Side-chain choices in a minibinder against a YdeI/OmpD-associated protein

A surface that mixes aromatic and aliphatic side chains with polar and charged ones poses a chemical problem: a binder must cover the greasy parts without leaving buried polar groups unpaired. Here a 63-residue minibinder faces such a surface on a Bacteroidota bacteriocin-protection protein of the YdeI/OmpD-associated family. All structures and outcomes below are computed, not measured.

Target sequence: MGEKELETFCPASRQDWRAWLIKNHECKQSVWLVYHKKNAGIPTVTYSDAVDEALCFGWIDSTRISLGSDQFRQFFCKRKPRSVWSKINKEKVRKLIEDGLMTPAGQVCIENAIQNGSWTTLDEAEELIVPADLQQQLQSHPGAIIYFERLSPSAKKAILQWLVLAKRPETRQRRIDEIATLAAQQLKPKQFR

Starting binder: DDFSESFFKYRGLVYYDPDEKELTIQGPNSFVVFTLDDDEDMEIYEALIKVLKENGYKIIIIE

Computed backbone of the complex, before any changes:
């Protein structure tokens, strides 16, 4: 009896999506947001506007899937207290506050993230700064540091983000060991191949 | 373009870490994390995973 389908909503505009969030952001946990391709000629919301409104209410976007030739479905859910913040989303919320669009629900998420450290967790990874413990391990495996340094910026960022998201020291150490061992074999971690 | 093939193609990384008991769904600008010992997360996670698998996503298990 626990196999219920998650709710969907197809807004006709940015304002329609905001109205849904006003009504539902506290009492619902997630939604599949359906929007149309521009060429369909059907009123819709853009991805960027949908993310902006979600941020205003303490919600976060995630994965998206195609629904055939003219529709997409994108998963949105409540942001958890320890959810980390990307540079792009930080820039979006600064502008949303400046424009007077932010709500108390979104503001509380920002304040919680600053207080618990989640606001800055990704900062160094997004600047491609290699932490000292990973650097040391890469240097200790022949060929690993050269391979890692030659990875694309997006690949480096993905790996560094994965490392900083480890909550426990033993998990962090296992990820460091895996990154360095695989780099010596000219490989990325499995999920980034 | 928000609706380009390349925009769609790179938006679906999903992986599970058994050490942390966490499912991560990585989007372009954000990470959504579900914890297996949270009942509310479990309901969303099961429904979401069903849809993702039906649409060709693979859940990558971190070893």
């Amino acid at each position: 009896m626990g196999e219920k389908e998650l709710e969907t909503f197809c807004p006709a505009s940015r304002q329609d999506w905001r109205a849904w969030l006003i009504k539902n952001h506290e009492c619902k946990q997630s939604v599949w947001l359906v929007y149309h391709k521009k060429n369909a000629g059907i009123p819709t919301v853009t991805y960027s506007d949908a993310v902006d409104e979600a941020l205003c209410f303490g919600w976060i976007d995630s994965t998206r899937i195609s629904l055939g030739s003219d529709q997409f479905r994108q998963f949105f859910c409540k942001r958890k207290p320890r959810s980390v913040w990307s540079k792009i989303n930080k820039e979006k919320v600064r502008k949303l506050i400046e424009d007077g669009l932010m709500t108390p629900a979104g503001q509380v998420c920002i304040e919680n993230a600053i207080q618990n450290g989640s606001w800055t967790t990704l900062d160094e990874a997004e600047e491609l700064i290699v932490p000292a413990d990973l650097q040391q391990q890469l240097q200790s495996h022949p060929g690993a540091i050269i391979y890692f340094e030659r990875l694309s910026p997006s690949a480096k960022k993905a790996i560094l983000q994965w490392l900083v998201l480890a909550k426990r020291p033993e998990t962090r150490q296992r990820r460091i060991d895996e990154i360095a061992t695989l780099a010596a074999q000219q490989l990325k971690p499995k999920q980034f191949r | 373009d928000d609706f380009s093939e390349s925009f769609f193609k790179y938006r679906g990384l999903v992986y599970y870490d058994p050490d942390e008991k966490e499912l991560t769904i990585q989007g372009p600008n954000s990470f959504v994390v579900f914890t297996l010992d949270d009942d509310e997360d479990m309901e969303i996670y099961e429904a979401l995973i069903k849809v993702l698998k039906e649409n060709g996503y693979k859940i990558i298990i971190i070893e």

Each mutant carries replacements in the binder and is compared with the running best, initially the starting design.

1. Q: Binder Arg11 grazes target Thr63. Weaker or stronger: the binder with arginine 11 to glutamine, in its first strand? A: Neither, by prediction, so the starting design stays. Gln11 brushes target Thr63 and Arg64, suggesting that neither side chain contributes much in this pose.

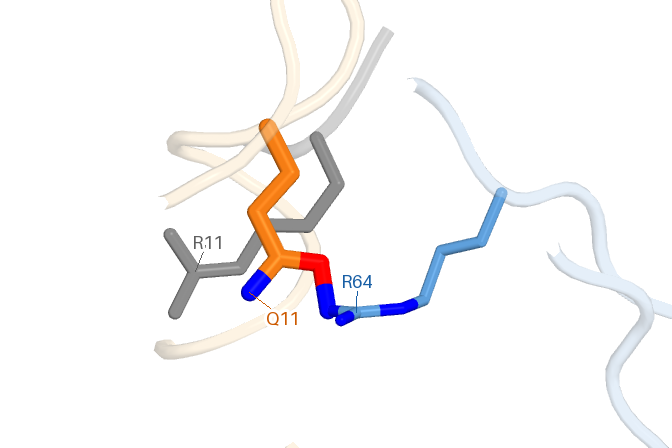
Arginine 11 to glutamine near target Arg64, with the old side chain gray, the new one orange and the target blue. Dashes in these pictures mark polar contacts in a single prediction; some don't hold up in repeat predictions, and the text doesn't count them.

2. Q: Binder Phe3 rests on target Tyr35, Lys37 and Phe72, Ile25 on Thr63, and Val32 on Ser62 and Cys77; binder Tyr57 hydrogen-bonds to Thr63 and Arg64. What is the expected binding outcome of phenylalanine 3 to valine, isoleucine 25 to valine, valine 32 to glycine and tyrosine 57 to glutamine? A: Probably greatly diminished binding, and the set is dropped. Of the four, only Val25 stays seated. Lost side-chain bulk is a plausible cause, though no replacement is isolated.

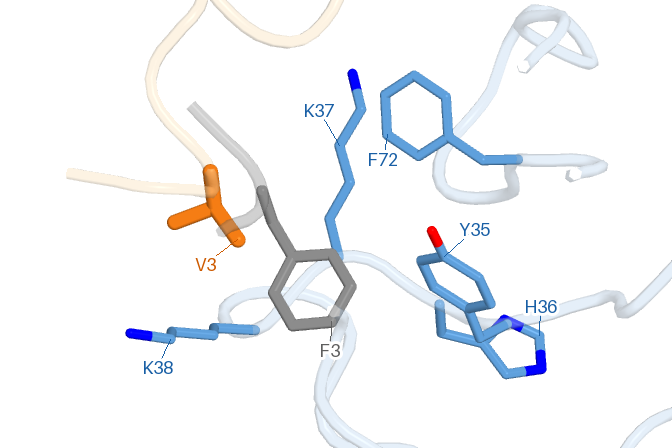
Phenylalanine 3 to valine, with target Tyr35, Lys37 and Phe72.

3. Q: Asn55, in the binder's second helix, lies against target Ile65. Does asparagine 55 to histidine make this binder stickier? A: Yes, stickier in the model, and it becomes the running best. His55 also meets Ile65, and its ring may cover that nonpolar side chain better. Distant contacts change too, leaving the cause uncertain.

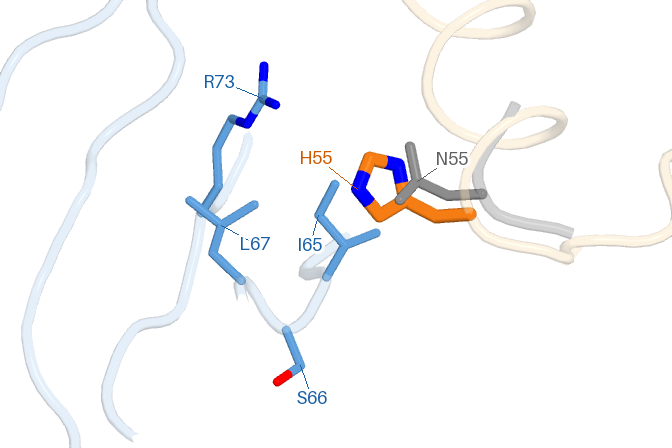
Asparagine 55 to histidine, with target Ile65, Ser66, Leu67 and Arg73.

4. Q: Binder loop residue Pro18 has no lasting target contact. Does the proline 18 to glutamate mutant hold on more tightly? A: Seemingly not; its predicted grip loosens, and proline stays. Glu18 also finds no partner, so local contacts do not explain the loss. Elsewhere, binder Tyr15 leaves target Leu165.

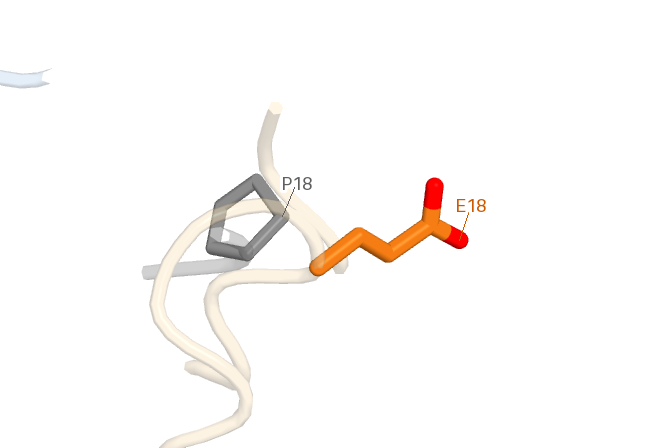
Proline 18 to glutamate, with the old binder overlaid on the new pose.

5. Q: Binder loop residue Tyr10 touches target Ala155, Ala158 and Phe192, and hydrogen-bonds to the Phe192 backbone. If tyrosine 10 to phenylalanine were made, would binding suffer? A: No, it is predicted to hold steady, and the running best stands. Phe10 merely skims target Thr63, so the tyrosine's contacts appear dispensable.

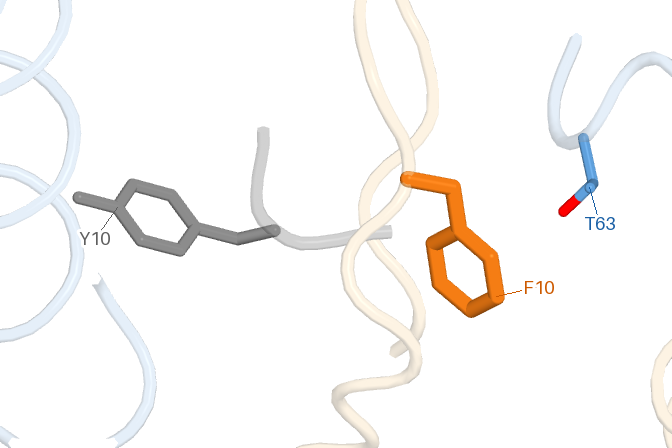
Tyrosine 10 to phenylalanine near target Thr63, with the old binder overlaid on the new pose.

6. Q: Binder Tyr10 thus still sits against target Ala155, Ala158 and Phe192. Weaker or stronger: the binder with tyrosine 10 to glutamate? A: Neither, as computed, and tyrosine is retained. Glu10 makes no stable contact, again suggesting a tolerant position, although a new salt bridge from binder Asp17 to target Lys167 may compensate.

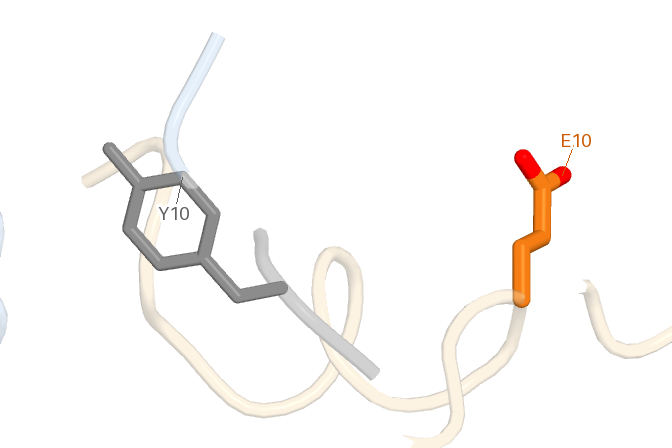
Tyrosine 10 to glutamate, with the old binder overlaid on the new pose.

7. Q: Binder Phe3 now touches target Ser86, Phe8 grazes Arg64, and Tyr10 keeps its partners. Binder Asn29 hydrogen-bonds to target Tyr47 and Asp61 beside Ile88. What is the expected binding outcome of phenylalanine 3 to aspartate, phenylalanine 8 to tyrosine, tyrosine 10 to methionine and asparagine 29 to leucine? A: Probably diminished binding, so none is kept. In a shifted pose, Asp3 and Met10 contribute little contact, while Tyr8 meets target Phe72. Leu29 lies against target Tyr47, Val51 and Ile88 but cannot form side-chain hydrogen bonds, one possible cost among several.

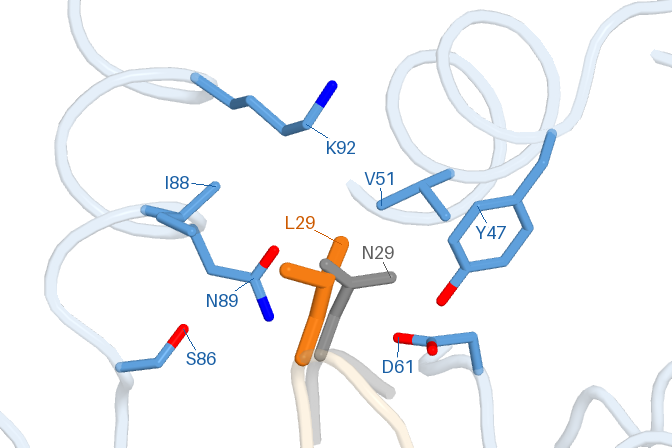
Asparagine 29 to leucine, with target Tyr47, Val51, Asp61 and Ile88.

8. Q: Binder Glu20 touches target Lys167 and pairs with Arg168, Asn29 bonds to Tyr47 and Asp61, Thr35 brushes Lys80, and Leu48 contacts Trp32 and Phe75. Do glutamate 20 to arginine, asparagine 29 to glutamine, threonine 35 to valine and leucine 48 to phenylalanine make this binder stickier? A: Yes, stickier by prediction, and all four join the running best. The pose moves. Phe48 spans target Trp32, Ser62, Thr63 and Phe75, Gln29 retains the Tyr47 bond, and Val35 has no lasting partner. Arg20 sits near like charges on target Arg82 and Lys167. Broader packing may outweigh that repulsion, but the credit belongs to the set.

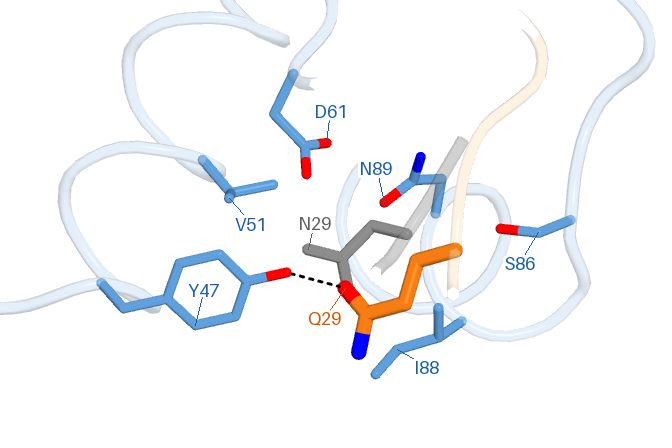
Asparagine 29 to glutamine, with target Tyr47, Ser86, Ile88 and Asn89.

9. Q: Binder Tyr15 lies on target Trp162 and Leu165. In the binder's second helix, Glu40 skims target Lys4 and Gln29, Ala47 meets Leu6, and Phe48 covers the Trp32 patch. Does the mutant with tyrosine 15 to lysine, glutamate 40 to tyrosine, alanine 47 to lysine and phenylalanine 48 to isoleucine hold on more tightly? A: Seemingly not; its modelled grip loosens sharply, and it is discarded. No reliable pose emerges. Placing lysines at nonpolar contacts while removing a well-seated ring could explain this.

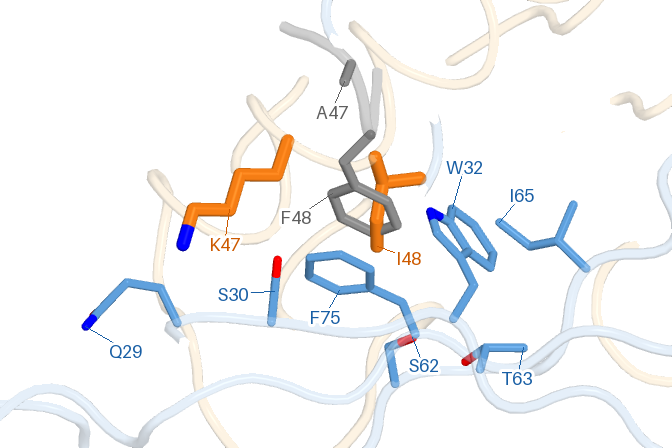
Phenylalanine 48 to isoleucine and alanine 47 to lysine, with target Trp32, Ser62, Thr63 and Phe75.

10. Q: Binder Ser6 has no stable partner, Pro18 and Glu22 graze target Arg168 and Arg82 respectively, and Val32 contacts target Ile60, Ser62 and Cys77. If serine 6 to glutamate, proline 18 to glutamate, glutamate 22 to threonine and valine 32 to proline were made, would binding suffer? A: No, it is expected to hold steady; the running best stays. Pro32 keeps valine's partners, while Glu6 and Thr22 are unengaged. Glu18 now forms a salt bridge with target Arg168, perhaps offsetting the cost it showed earlier.

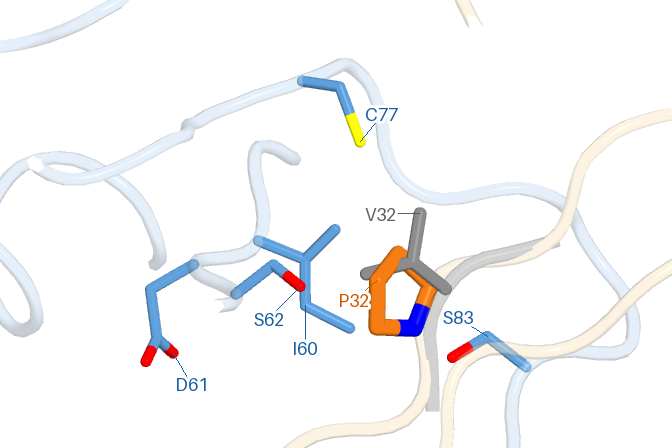
Valine 32 to proline, with target Ile60, Ser62 and Cys77.

11. Q: Binder Asp1 and Ser4 hydrogen-bond to target Ser154, Glu22 brushes Arg82, and Val51 rests on Trp32. Weaker or stronger: the binder with aspartate 1 to glutamine, serine 4 to histidine, glutamate 22 to tryptophan and valine 51 to isoleucine? A: Much weaker, by prediction, and it is set aside. Ile51 still meets target Trp32 and Trp22 reaches target Leu165, but the pose changes and binder positions 1, 3 and 4 release Ser154. Added bulk may disturb the fit, though no single cause is established.

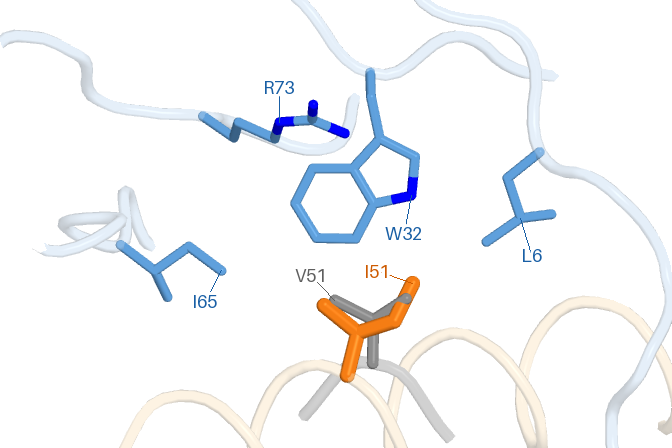
Valine 51 to isoleucine, with target Leu6, Trp32, Ile65 and Arg73.

12. Q: Binder Leu13 touches target Phe192; Gln29 meets Tyr47 and Ile88; Phe31 nestles among Val84, Leu122, Gln161 and Leu165; and Leu52 contacts Thr63 and Ile65. What is the expected binding outcome of leucine 13 to glutamate, glutamine 29 to serine, phenylalanine 31 to tryptophan and leucine 52 to alanine? A: Probably severely diminished binding, so nothing carries forward. The binder cannot be placed with confidence. Losing two leucines and crowding the Phe31 site are possible reasons.

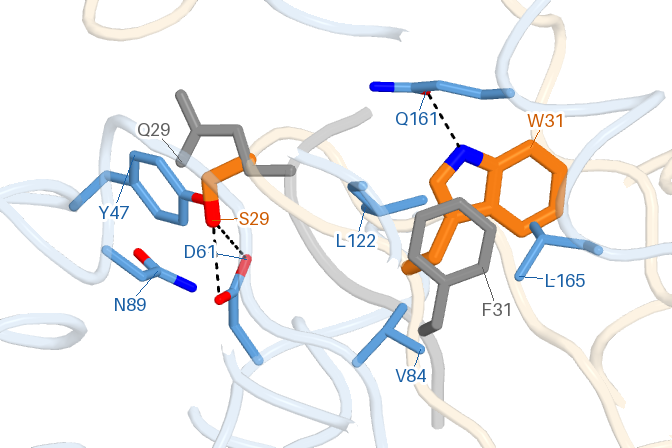
Phenylalanine 31 to tryptophan and glutamine 29 to serine, with target Tyr47, Val84, Leu122 and Leu165.

13. Q: The binder's terminal Glu63 makes a backbone hydrogen bond to target Arg175. Does glutamate 63 to lysine make this binder stickier? A: No, about equally sticky in the model, and glutamate stays. Lys63 only grazes target Thr171 and Arg175, suggesting that charge matters little at this end.

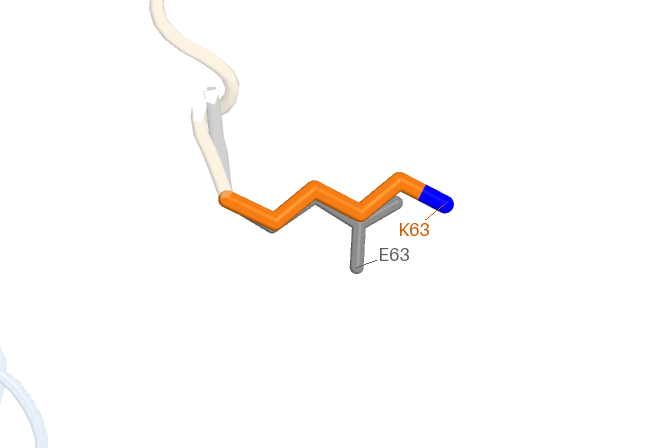
Glutamate 63 to lysine, with no target residue near enough to draw.

14. Q: Binder Tyr15 covers target Trp162 and Leu165, and Ile44 touches target Leu6, Gln29 and Phe75. Binder Lys50 pairs with target Glu3, and Glu63 bonds to Arg175. Does the mutant with tyrosine 15 to alanine, isoleucine 44 to leucine, lysine 50 to glutamine and glutamate 63 to lysine hold on more tightly? A: Seemingly not; its computed grip loosens greatly, and it is dropped. Leu44 keeps target Leu6 and Phe75, but Ala15 loses Trp162, and Gln50 and Lys63 are unengaged. Since Lys63 alone is tolerated, the missing ring and salt bridge are likelier causes.

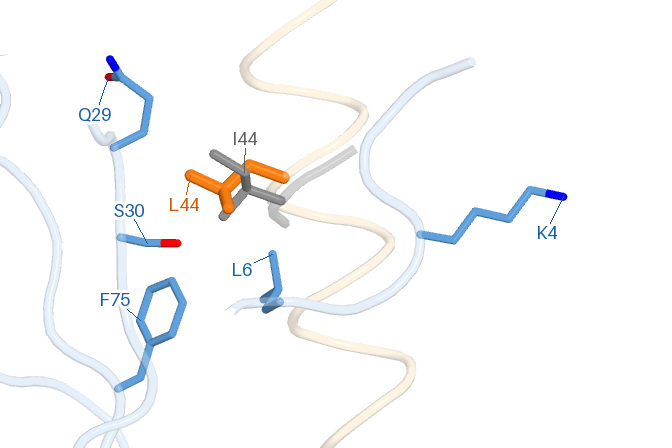
Isoleucine 44 to leucine, with target Leu6, Gln29, Ser30 and Phe75.

15. Q: Val32, in the binder's third strand, sits against target Ile60, Ser62 and Cys77. If valine 32 to proline were made alone, would binding suffer? A: No, predicted binding would hold steady, and valine remains. Pro32 loses Cys77 but retains the other partners, so a compact nonpolar side chain seems sufficient.

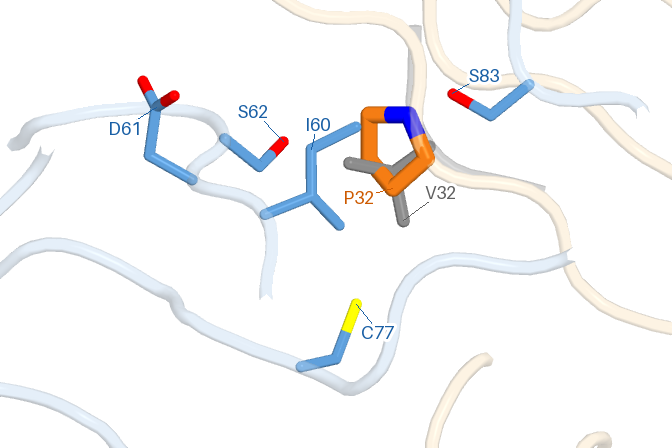
Valine 32 to proline, with target Ile60, Asp61, Ser62 and Cys77.

The overall best is mutant 8, combining asparagine 55 to histidine with glutamate 20 to arginine, asparagine 29 to glutamine, threonine 35 to valine and leucine 48 to phenylalanine. Its interface is confidently modelled, and its predicted binding is far better than the starting design's.

Final binder: DDFSESFFKYRGLVYYDPDRKELTIQGPQSFVVFVLDDDEDMEIYEAFIKVLKEHGYKIIIIE

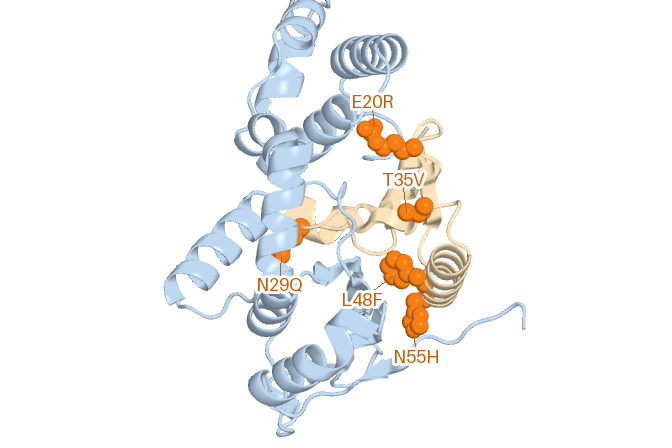
The final complex, with the target pale blue, the binder pale orange and side chains that differ from the start as orange spheres.

What does this target want? The predictions favor nonpolar coverage of target Leu6, Trp32, Ile65 and Phe75 by binder Ile44, Ala47, Phe48, Val51 and Leu52. Beside them, histidine at binder position 55 is the only replacement that helps on its own. The favored design also sets aromatic Tyr15 against target Trp162, Phe31 against target Leu122 and Leu165, and compact Val32 against target Ile60. Its polar anchors include the Gln29 amide at target Tyr47, Ser30 at target Asp61, and Asp41 at target Lys80, though the last two are never varied.

Binder positions 10, 11 and 63 tolerate the single replacements tried, and position 32 accepts proline. The predictions disfavor an unpaired glutamate at binder position 18. They also disfavor combinations that strip the ring from 15, put leucine at 29 or glycine at 32, bring charge to nonpolar contacts at 13 or 47, or enlarge 1, 4, 22 and 51 together. Those warnings come from grouped replacements, so each position's share remains uncertain.